Reading mutations in an antibody Fv against a Cetobacterium winged helix-turn-helix regulator

Target, from a transcriptional regulator: MIEVRYPFEMTFKIFKRKWSVLIIWELNQKKMRLSELGRILEGCNEKVLIETLDSLIEYDIVKKRCNNGYPKYVEYSLTTLGKMIVPILKEADDFGKKYIENLVSDL

Starting Fv, numbered sequentially along each chain: VH: EVQLVESGGGLVQPGGSLRLSCAASGFTVSDYGIHWVRQAPGKGLEWVGAISTGSDIINYADSVKGRFTISADTSKNTAYLQMNSLRAEDTAVYYCARDGGDDTDDWFAYWGQGTLVTVSS VL: DIQMTQSPSSLSASVGDRVTITCRASQVVLFQLAWYQQKPGKAPKLLIYAAILLESGVPSRFSGSGSGTDFTLTISSLQPEDFATYYCQQSRSSTWTFGQGTKVEIK

The predicted pose of the binder on its target:
């Protein structure tokens, strides 16, 4: 059952997994194979990466494309719905930049 | 402007082969997914298959898998549908359609005019 | 594969009527659904994408609603140019499928 008091809580459920936001951010740059995502997201083991992608696919934020034959070729990209998150992430990134600039200055 | 023009339709006997072309203009064919959709006379739309952006993923409907082959030639800015072992039920108008590429590849905003394929003794 | 079932198969309505066409998917497709209009002898025209978003240049009397498995196309005030056949289409699976179509006839 999905029952939320505030709609933004649904957004945070989508971001719940550690790597979700970073995956969305990277897939906005281009569609990627699993190995490309794994290389870029250092520290994210393959099992965690797959589980996070599966969660994003279940929310219809990421889609997985593959050929329906052999050998398997698998590619990940953002859905139309997933691309609607990107402006939100750009605003969050802008805030993060300002926070880092002031914190680094003091430290 | 963005255009898609199908060609190569015609009359063919059962068991025969035919190659359809989808000539693209106003965009580079490898930057988008190209889909083939057919419509038998008086019937609804049926997705036949697609070649994805960059030509790495090709998928077919079960009804044509093993008989039809989708390809693209970037130098000619053209996608192709090679149809082998044709059957009477393959008789249809064949459309090519472009998806949105990396931006929105779940739907078709651009369609060709269609080319008729008739499979008949 | 995901089967798409439209209802009704055909309908007749008067200019100014509110028209509702439904589409049901055999499996969850979330927001990966589009609606097309096709007039006799013409290629289909995209109306609605991502289940709910209006394509550029499409009149605002057209709207889409639903998610998951049950979807609706609504024409709020039918116009003479809306005489056509309407199709839903899912893009969730690697094999895309259309509904069987709904023919709208003007009385």
């Amino acid at each position: 059952m999905i029952e939320v008091r505030y709609p933004f809580e649904m957004t945070f459920k989508i971001f719940k997994r550690k790597w979700s936001v970073l995956i969305i951010w990277e897939l906005n740059q281009k569609k990627m194979r699993l190995s490309e995502l794994g290389r870029i997201l250092e520290g994210c083991n393959e099992k965690v990466l797959i589980e996070t992608l599966d969660s994003l696919i279940e929310y219809d934020i990421v889609k997985k494309r593959c050929n329906n034959g052999y050998p398997k070729y698998v590619e990940y990209s953002l859905t139309t719905l997933g691309k609607m998150i990107v402006p939100i992430l750009k605003e969050a990134d802008d805030f993060g930049k300002k926070y880092i600039e002031n914190l680094v200055s003091d430290l | 402007e963005v255009q898609l023009v199908e060609s190569g339709g015609g009359l063919v006997q059962p068991g025969g082969s035919l190659r359809l072309s989808c000539a693209a203009s106003g965009f580079t064919v490898s930057d988008y997914g190209i889909h083939w959709v057919r419509q038998a006379p008086g019937k609804g739309l049926e997705w036949v298959g697609a070649i994805s952006t960059g030509s790495d993923i090709i998928n077919y409907a079960d009804s044509v898998k093993g008989r039809f082959t989708i390809s693209a030639d970037t130098s000619k800015n053209t996608a192709y549908l090679q149809m082998n072992s044709l059957r009477a039920e393959d008789t249809a108008v064949y459309y090519c359609a472009r998806d949105g590429g990396d931006d929105t590849d779940d739907w078709f905003a651009y369609w060709g005019q269609g080319t008729l394929v008739t499979v008949s003794s | 594969d995901i089967q798409m079932t439209q209802s009704p198969s055909s309908l007749s309505a008067s200019v100014g009527d509110r028209v509702t066409i439904t589409c049901r998917a055999s499996q969850v497709v979330l927001f990966q659904l589009a609606w097309y209009q096709q007039k006799p002898g013409k290629a289909p025209k995209l109306l609605i994408y991502a289940a709910i978003l209006l394509e550029s240049g499409v009149p605002s009397r057209f709207s889409g609603s639903g998610s998951g498995t049950d979807f609706t196309l609504t024409i709020s005030s039918l116009q003479p140019e809306d005489f056509a056949t309407y199709y839903c289409q899912q893009s969730r699976s690697s094999t895309w499928t259309f509904g069987q179509g709904t023919k709208v006839e003007i009385k």

The site spanned target helices (including T80, L81 and K83), strands (K63, R65, C66, E75) and loops (including D60, N67, N68 and Y73). At the start, heavy-chain CDR-H2 lay along target R65 to N68 and Y73, the acidic CDR-H3 met K63, R65, T80 and K83, and the light chain covered D60, T80 and L81.

All structures and binding effects here were computed, not measured. Each design was built on, and compared with, the best one so far, called the reference.

The first design changed heavy-chain I to T at position 57 and light-chain W to R at position 96, and was predicted to bind less readily. In CDR-H2, the isoleucine had rested against target R65, C66, N67, Y73 and E75, while the CDR-L3 tryptophan had only grazed R65. The variant could not be placed reliably, and either mutation might have been responsible.

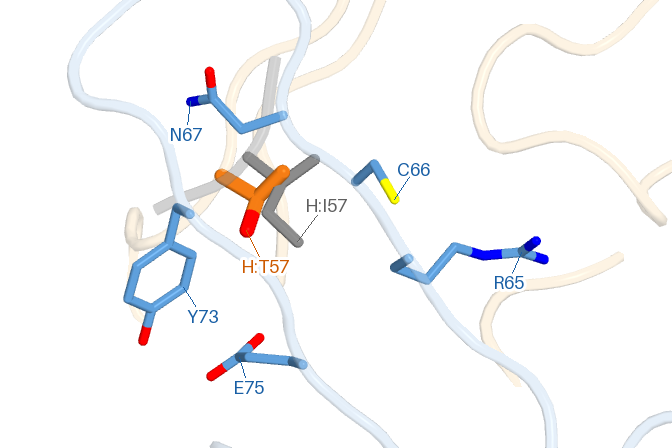
Heavy-chain I to T at position 57, with the old side chain gray, the new one orange and target R65, C66, N67, Y73 and E75 blue. Here and below, any dashes link polar atoms that lie close in one sampled model; the text counts only contacts that most of the models share.

By the model's reckoning, light-chain Q to Y at position 32 made a far weaker binder than the reference. This CDR-L1 glutamine had touched and hydrogen-bonded to target D60. No dependable pose emerged with tyrosine, so one can only suspect that its rigid ring fitted poorly where a flexible polar side chain had been.

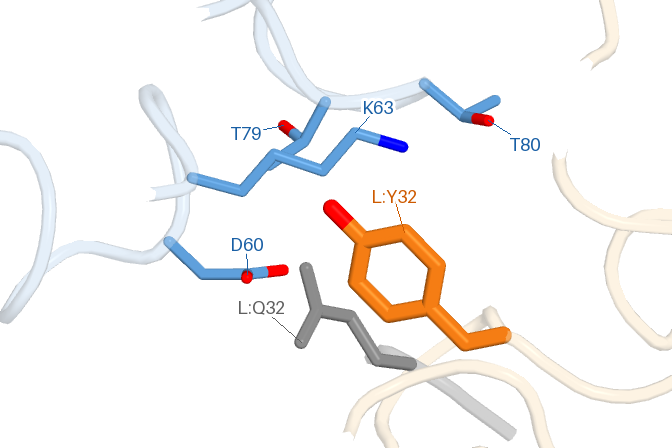
Light-chain Q to Y at position 32, near target D60, K63, T79 and T80.

Heavy-chain D to A at position 56, together with T to D at position 104, was expected to raise affinity. In CDR-H2, alanine gave up the hydrogen bond to target Y73 but stayed against it. In CDR-H3, aspartate turned a simple contact with target T80 into a hydrogen bond, as a carboxylate can with a hydroxyl. Their shares could not be separated, and both entered the reference.

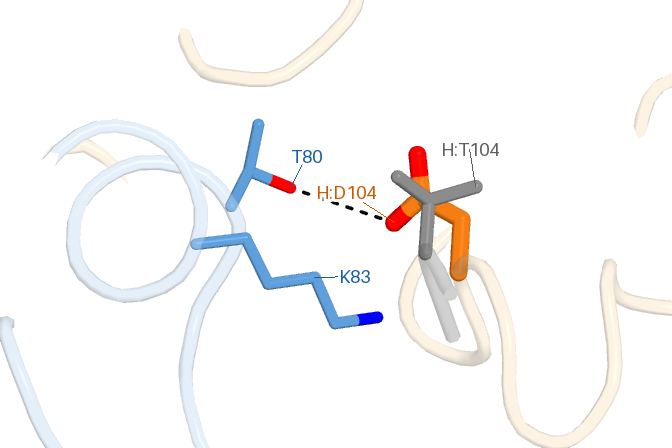
Heavy-chain T to D at position 104, near target T80 and K83.

With light-chain F to I at position 31, the binder was predicted to engage the target less readily. Isoleucine kept the backbone hydrogen bond to target D60 and the contact with L81, and also leaned on D60. However, light-chain Q32 lost its own hydrogen bond to D60, suggesting that the branched side chain unsettled CDR-L1.

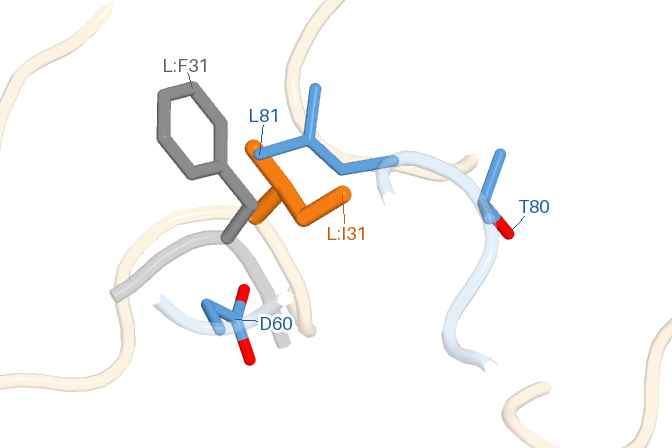
Light-chain F to I at position 31, near target D60, T80 and L81.

The variant with light-chain Q to R at position 32 was modelled as a stronger binder. A salt bridge to target D60 replaced glutamine's neutral hydrogen bond, while light-chain R92 lost its bridge to D60 and its hydrogen bond to the backbone of target I57. Position 32 was apparently the better place from which to meet that negative charge. This design became the reference.

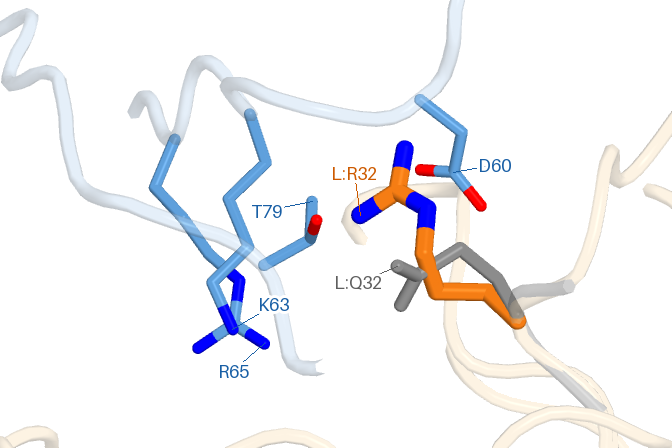
Light-chain Q to R at position 32, near target D60, K63, R65 and T79.

Heavy-chain S to W at position 55, with D to G at position 102, was expected to leave affinity about intact. Position 55 in CDR-H2 had no lasting target contact either way. In CDR-H3, glycine lost the backbone hydrogen bond to target K83 and merely brushed K31. New contacts from heavy-chain D103 to K83 and from W107 to T80 may have compensated. Neither mutation was kept.

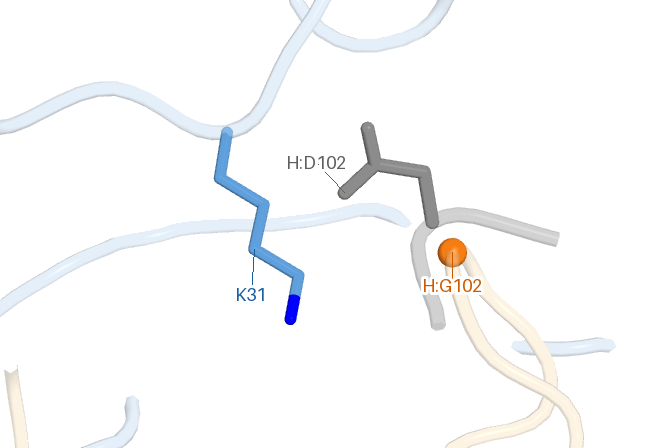
Heavy-chain D to G at position 102, near target K31.

Given light-chain I to F at position 52, the binder was predicted to bind more readily. The CDR-L2 isoleucine had made no persistent contact, whereas phenylalanine reached target L81. The longer ring probably helped by covering that leucine's nonpolar surface, and it was carried into the reference.

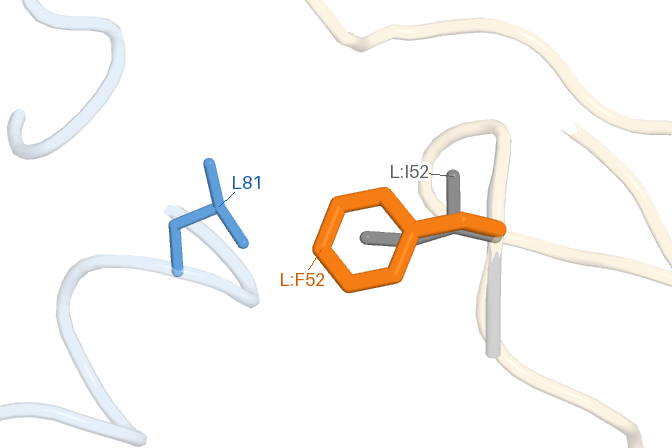
Light-chain I to F at position 52, beside target L81.

Combining heavy-chain I to M at position 58 with light-chain L to D at position 30 gave, by computation, a far weaker binder. Position 58 only skimmed target N67 and N68 before and after, though its neighbour, heavy-chain I57, lost touch with C66. In CDR-L1, leucine had lain against target D60, and aspartate now put one negative charge beside another. Repulsion was a plausible cause, but the mutations came as a pair.

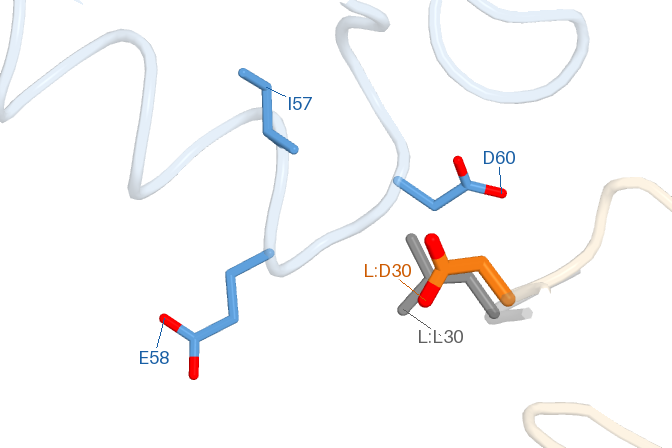
Light-chain L to D at position 30, near target I57, E58 and D60.

Light-chain L to N at position 30, on its own, was expected to lower affinity. Asparagine still touched target D60, without charge repulsion but also without a hydrogen bond. Together with the aspartate design, this suggested that the position preferred a nonpolar side chain even beside a charged partner.

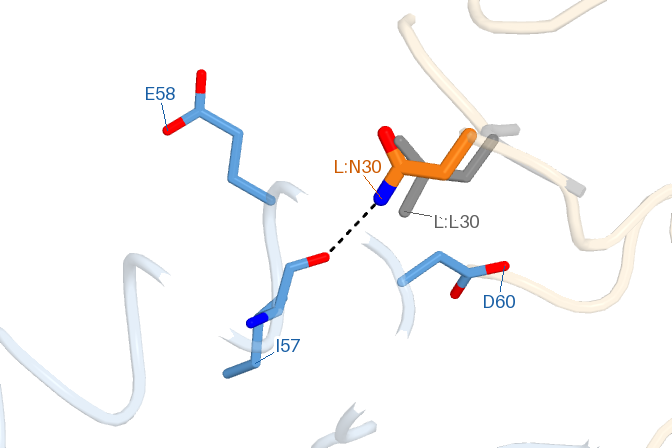
Light-chain L to N at position 30, near target I57, E58 and D60.

With heavy-chain D to N at position 99, the binder was predicted to bind much as before. Neither residue held a contact with the target from this part of CDR-H3. Heavy-chain D102 lost its backbone bond to target K83 and D106 its salt bridge to R65, while light-chain R32 gained contact with K63. These shifts seemed to matter little overall, and the reference stood.

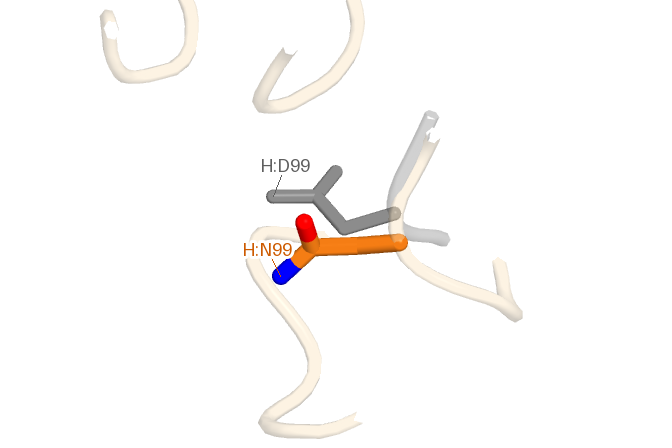
Heavy-chain D to N at position 99, with no target residue close enough to draw.

By the model's reckoning, heavy-chain I to W at position 57 bound about as well as the reference. Tryptophan traded isoleucine's broad contact, which extended to target Y73 and E75, for contact with R65 and a hydrogen bond to the C66 backbone. Another large hydrophobic residue could apparently serve here, but it was not adopted.

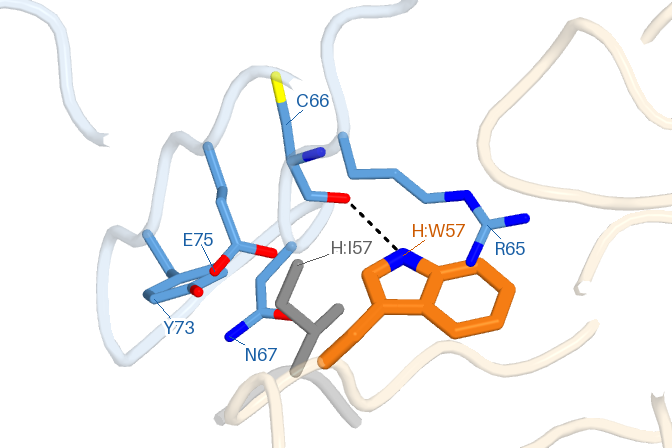
Heavy-chain I to W at position 57, near target R65, C66, N67, Y73 and E75.

Heavy-chain D to P at position 102 was expected to leave affinity essentially unchanged. The backbone hydrogen bond to target K83 survived, presumably through the carbonyl that proline retains, and light-chain R32 came close to the like-charged K63. As in the glycine design, the acidic side chain looked dispensable. The reference was retained.

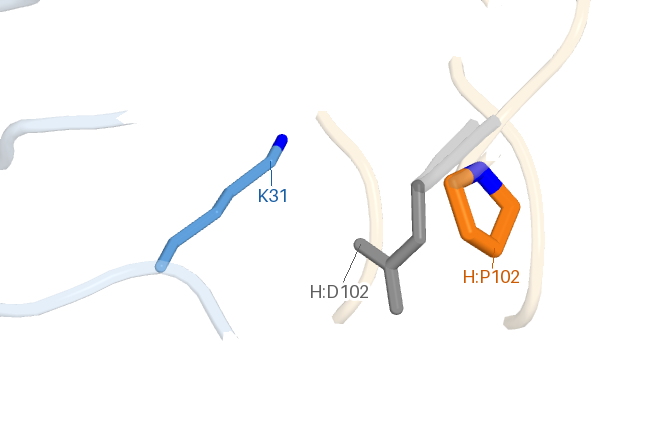
Heavy-chain D to P at position 102, near target K31.

With light-chain R to Y at position 32, the binder was predicted to bind far less readily. Arginine had bridged to target D60, despite sitting near the positive R65. Tyrosine could not supply that charge and again left no trustworthy pose. Since neutral glutamine had been workable, the ring's shape was probably part of the trouble.

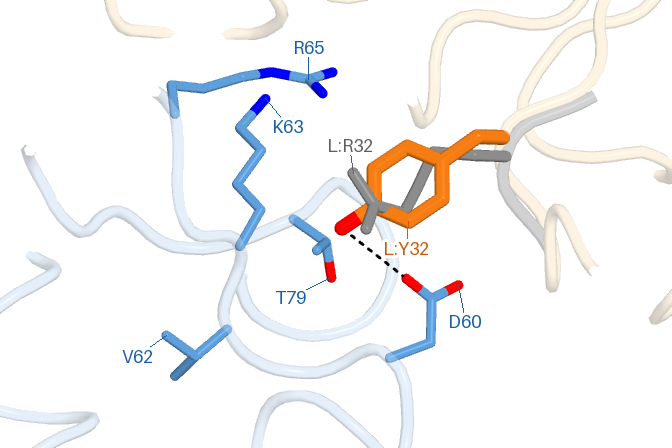
Light-chain R to Y at position 32, near target D60, K63 and R65.

The variant with heavy-chain F to L at position 108 and light-chain S to E at position 94 was modelled as roughly equal to the reference. Position 108 in CDR-H3 stayed off the target. In CDR-L3, serine had scarcely reached target C66 and N68, whereas glutamate lay against R65 and C66, forming a salt bridge to the first and a hydrogen bond to the backbone of the second. Heavy-chain D106 lost its bridge to R65, so the arginine may simply have changed partners. Neither mutation was kept.

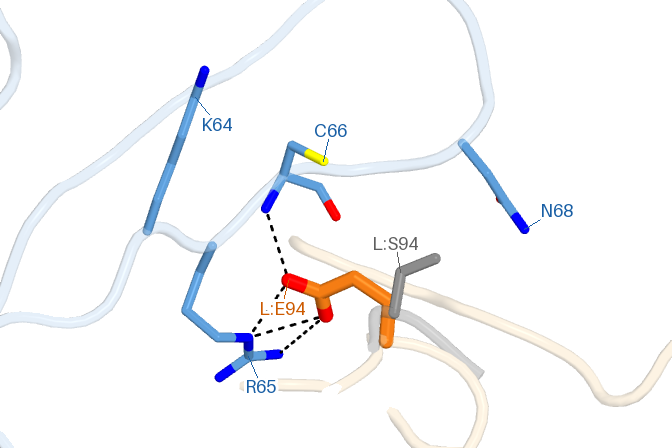
Light-chain S to E at position 94, near target R65, C66 and N68.

Heavy-chain D to N at position 99, paired with light-chain S to E at position 94, was expected to leave affinity about where it was. Position 99 remained out of contact, and this time glutamate only rested on target C66. CDR-H3 rearranged: D102 lost its bond to target K83, D104 moved its hydrogen bond from T80 to K63, and D105 moved its salt bridge from K63 to K83. The exchanges appeared to cancel, and the reference stayed.

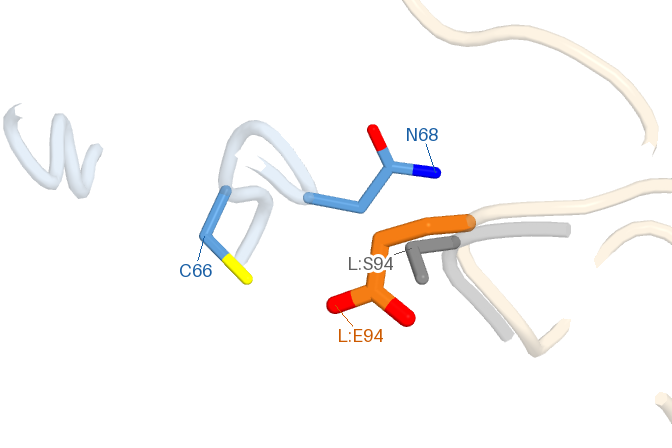
Light-chain S to E at position 94, near target C66 and N68.

With light-chain S to R at position 94 and W to Y at position 96, the binder was predicted to bind less readily. Both had been marginal contacts, yet arginine now lay against target C66 and N68, and tyrosine touched and hydrogen-bonded to R65. Meanwhile, heavy-chain D102 swapped its bond to K83 for contact with K31, and D106 no longer nestled against K63. Disturbing CDR-H3, or adding positive charge near a basic patch, may have outweighed the gains.

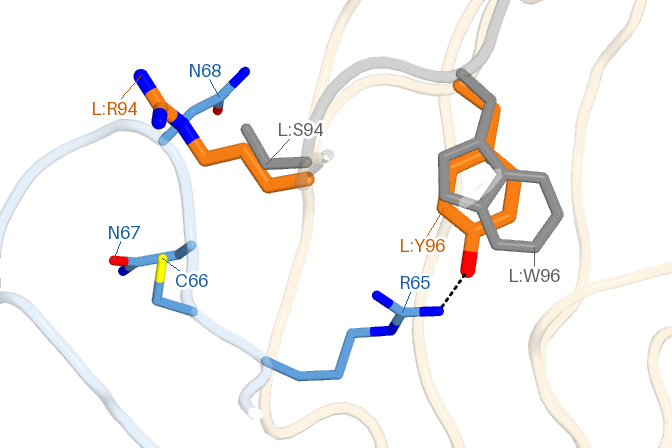
Light-chain S to R at position 94 and W to Y at position 96, near target R65, C66, N67 and N68.

By computation, light-chain T to S at position 95 made about as good a binder as the reference. A faint CDR-L3 contact with target N68 disappeared, as did that between heavy-chain A56 and Y73. Both seemed peripheral, and the mutation was not carried forward.

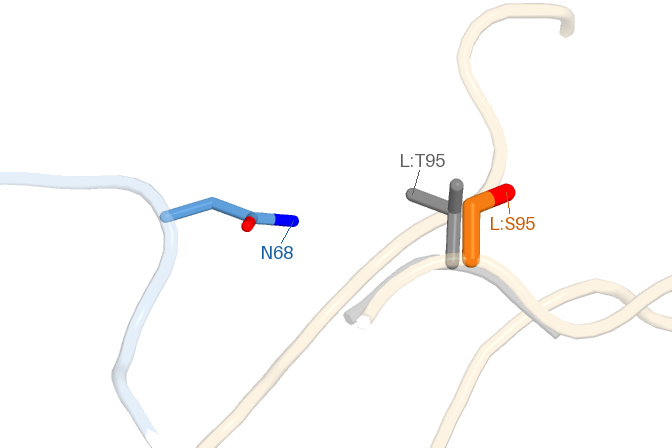
Light-chain T to S at position 95, near target N68.

Heavy-chain I to T at position 57, now alone, was expected to lower affinity sharply. Threonine hydrogen-bonded to the target C66 backbone but lost isoleucine's broad contact. Heavy-chain A56 left Y73, and N59 lost its hydrogen bonds to the C66 and N68 backbone, although the light chain picked up contacts with D60 and M84. Tryptophan had made a C66 bond too and been tolerated, so hydrophobic bulk was probably what held CDR-H2 in place.

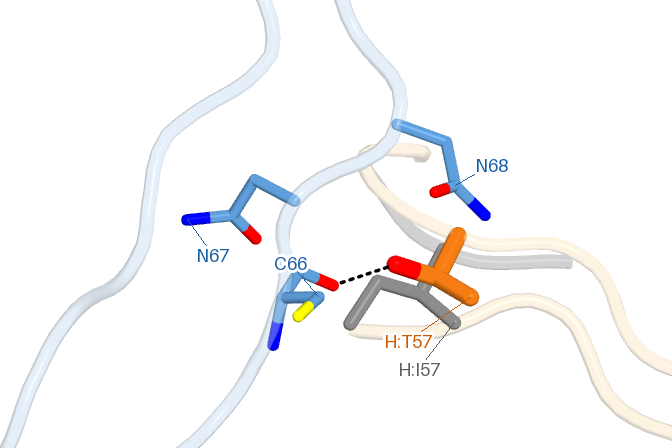
Heavy-chain I to T at position 57, with the old binder overlaid on the new pose, near target C66, N67 and N68.

The best design overall carried heavy-chain D to A at position 56 and T to D at position 104, with light-chain Q to R at position 32 and I to F at position 52. It was predicted to bind far better than the start, with moderate confidence in its interface.

Final Fv: VH: EVQLVESGGGLVQPGGSLRLSCAASGFTVSDYGIHWVRQAPGKGLEWVGAISTGSAIINYADSVKGRFTISADTSKNTAYLQMNSLRAEDTAVYYCARDGGDDDDDWFAYWGQGTLVTVSS VL: DIQMTQSPSSLSASVGDRVTITCRASQVVLFRLAWYQQKPGKAPKLLIYAAFLLESGVPSRFSGSGSGTDFTLTISSLQPEDFATYYCQQSRSSTWTFGQGTKVEIK

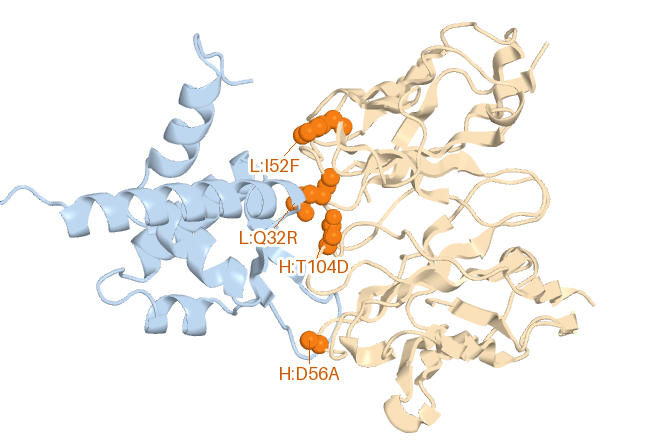
The final complex, with the target pale blue, the binder pale orange and side chains that differ from the start as orange spheres.

On the light chain, the predictions favored arginine at position 32 to meet target D60, nonpolar leucine at 30 beside it, and phenylalanines at 31 and 52 against target L81. On the heavy chain, they favored a bulky hydrophobic residue at 57 over the target's R65 and C66 strand, with N59 bonding to the nearby backbone. An acidic CDR-H3 faced target K31, K63 and R65, and D104 bonded to T80, though it was only introduced alongside A56. The predictions disfavored tyrosine at light-chain 32, polar or acidic residues at 30, isoleucine at 31, the pairing of R94 with Y96, and small, polar threonine at heavy-chain 57. Added contacts offered little predicted benefit where they merely displaced those CDR-H3 already made.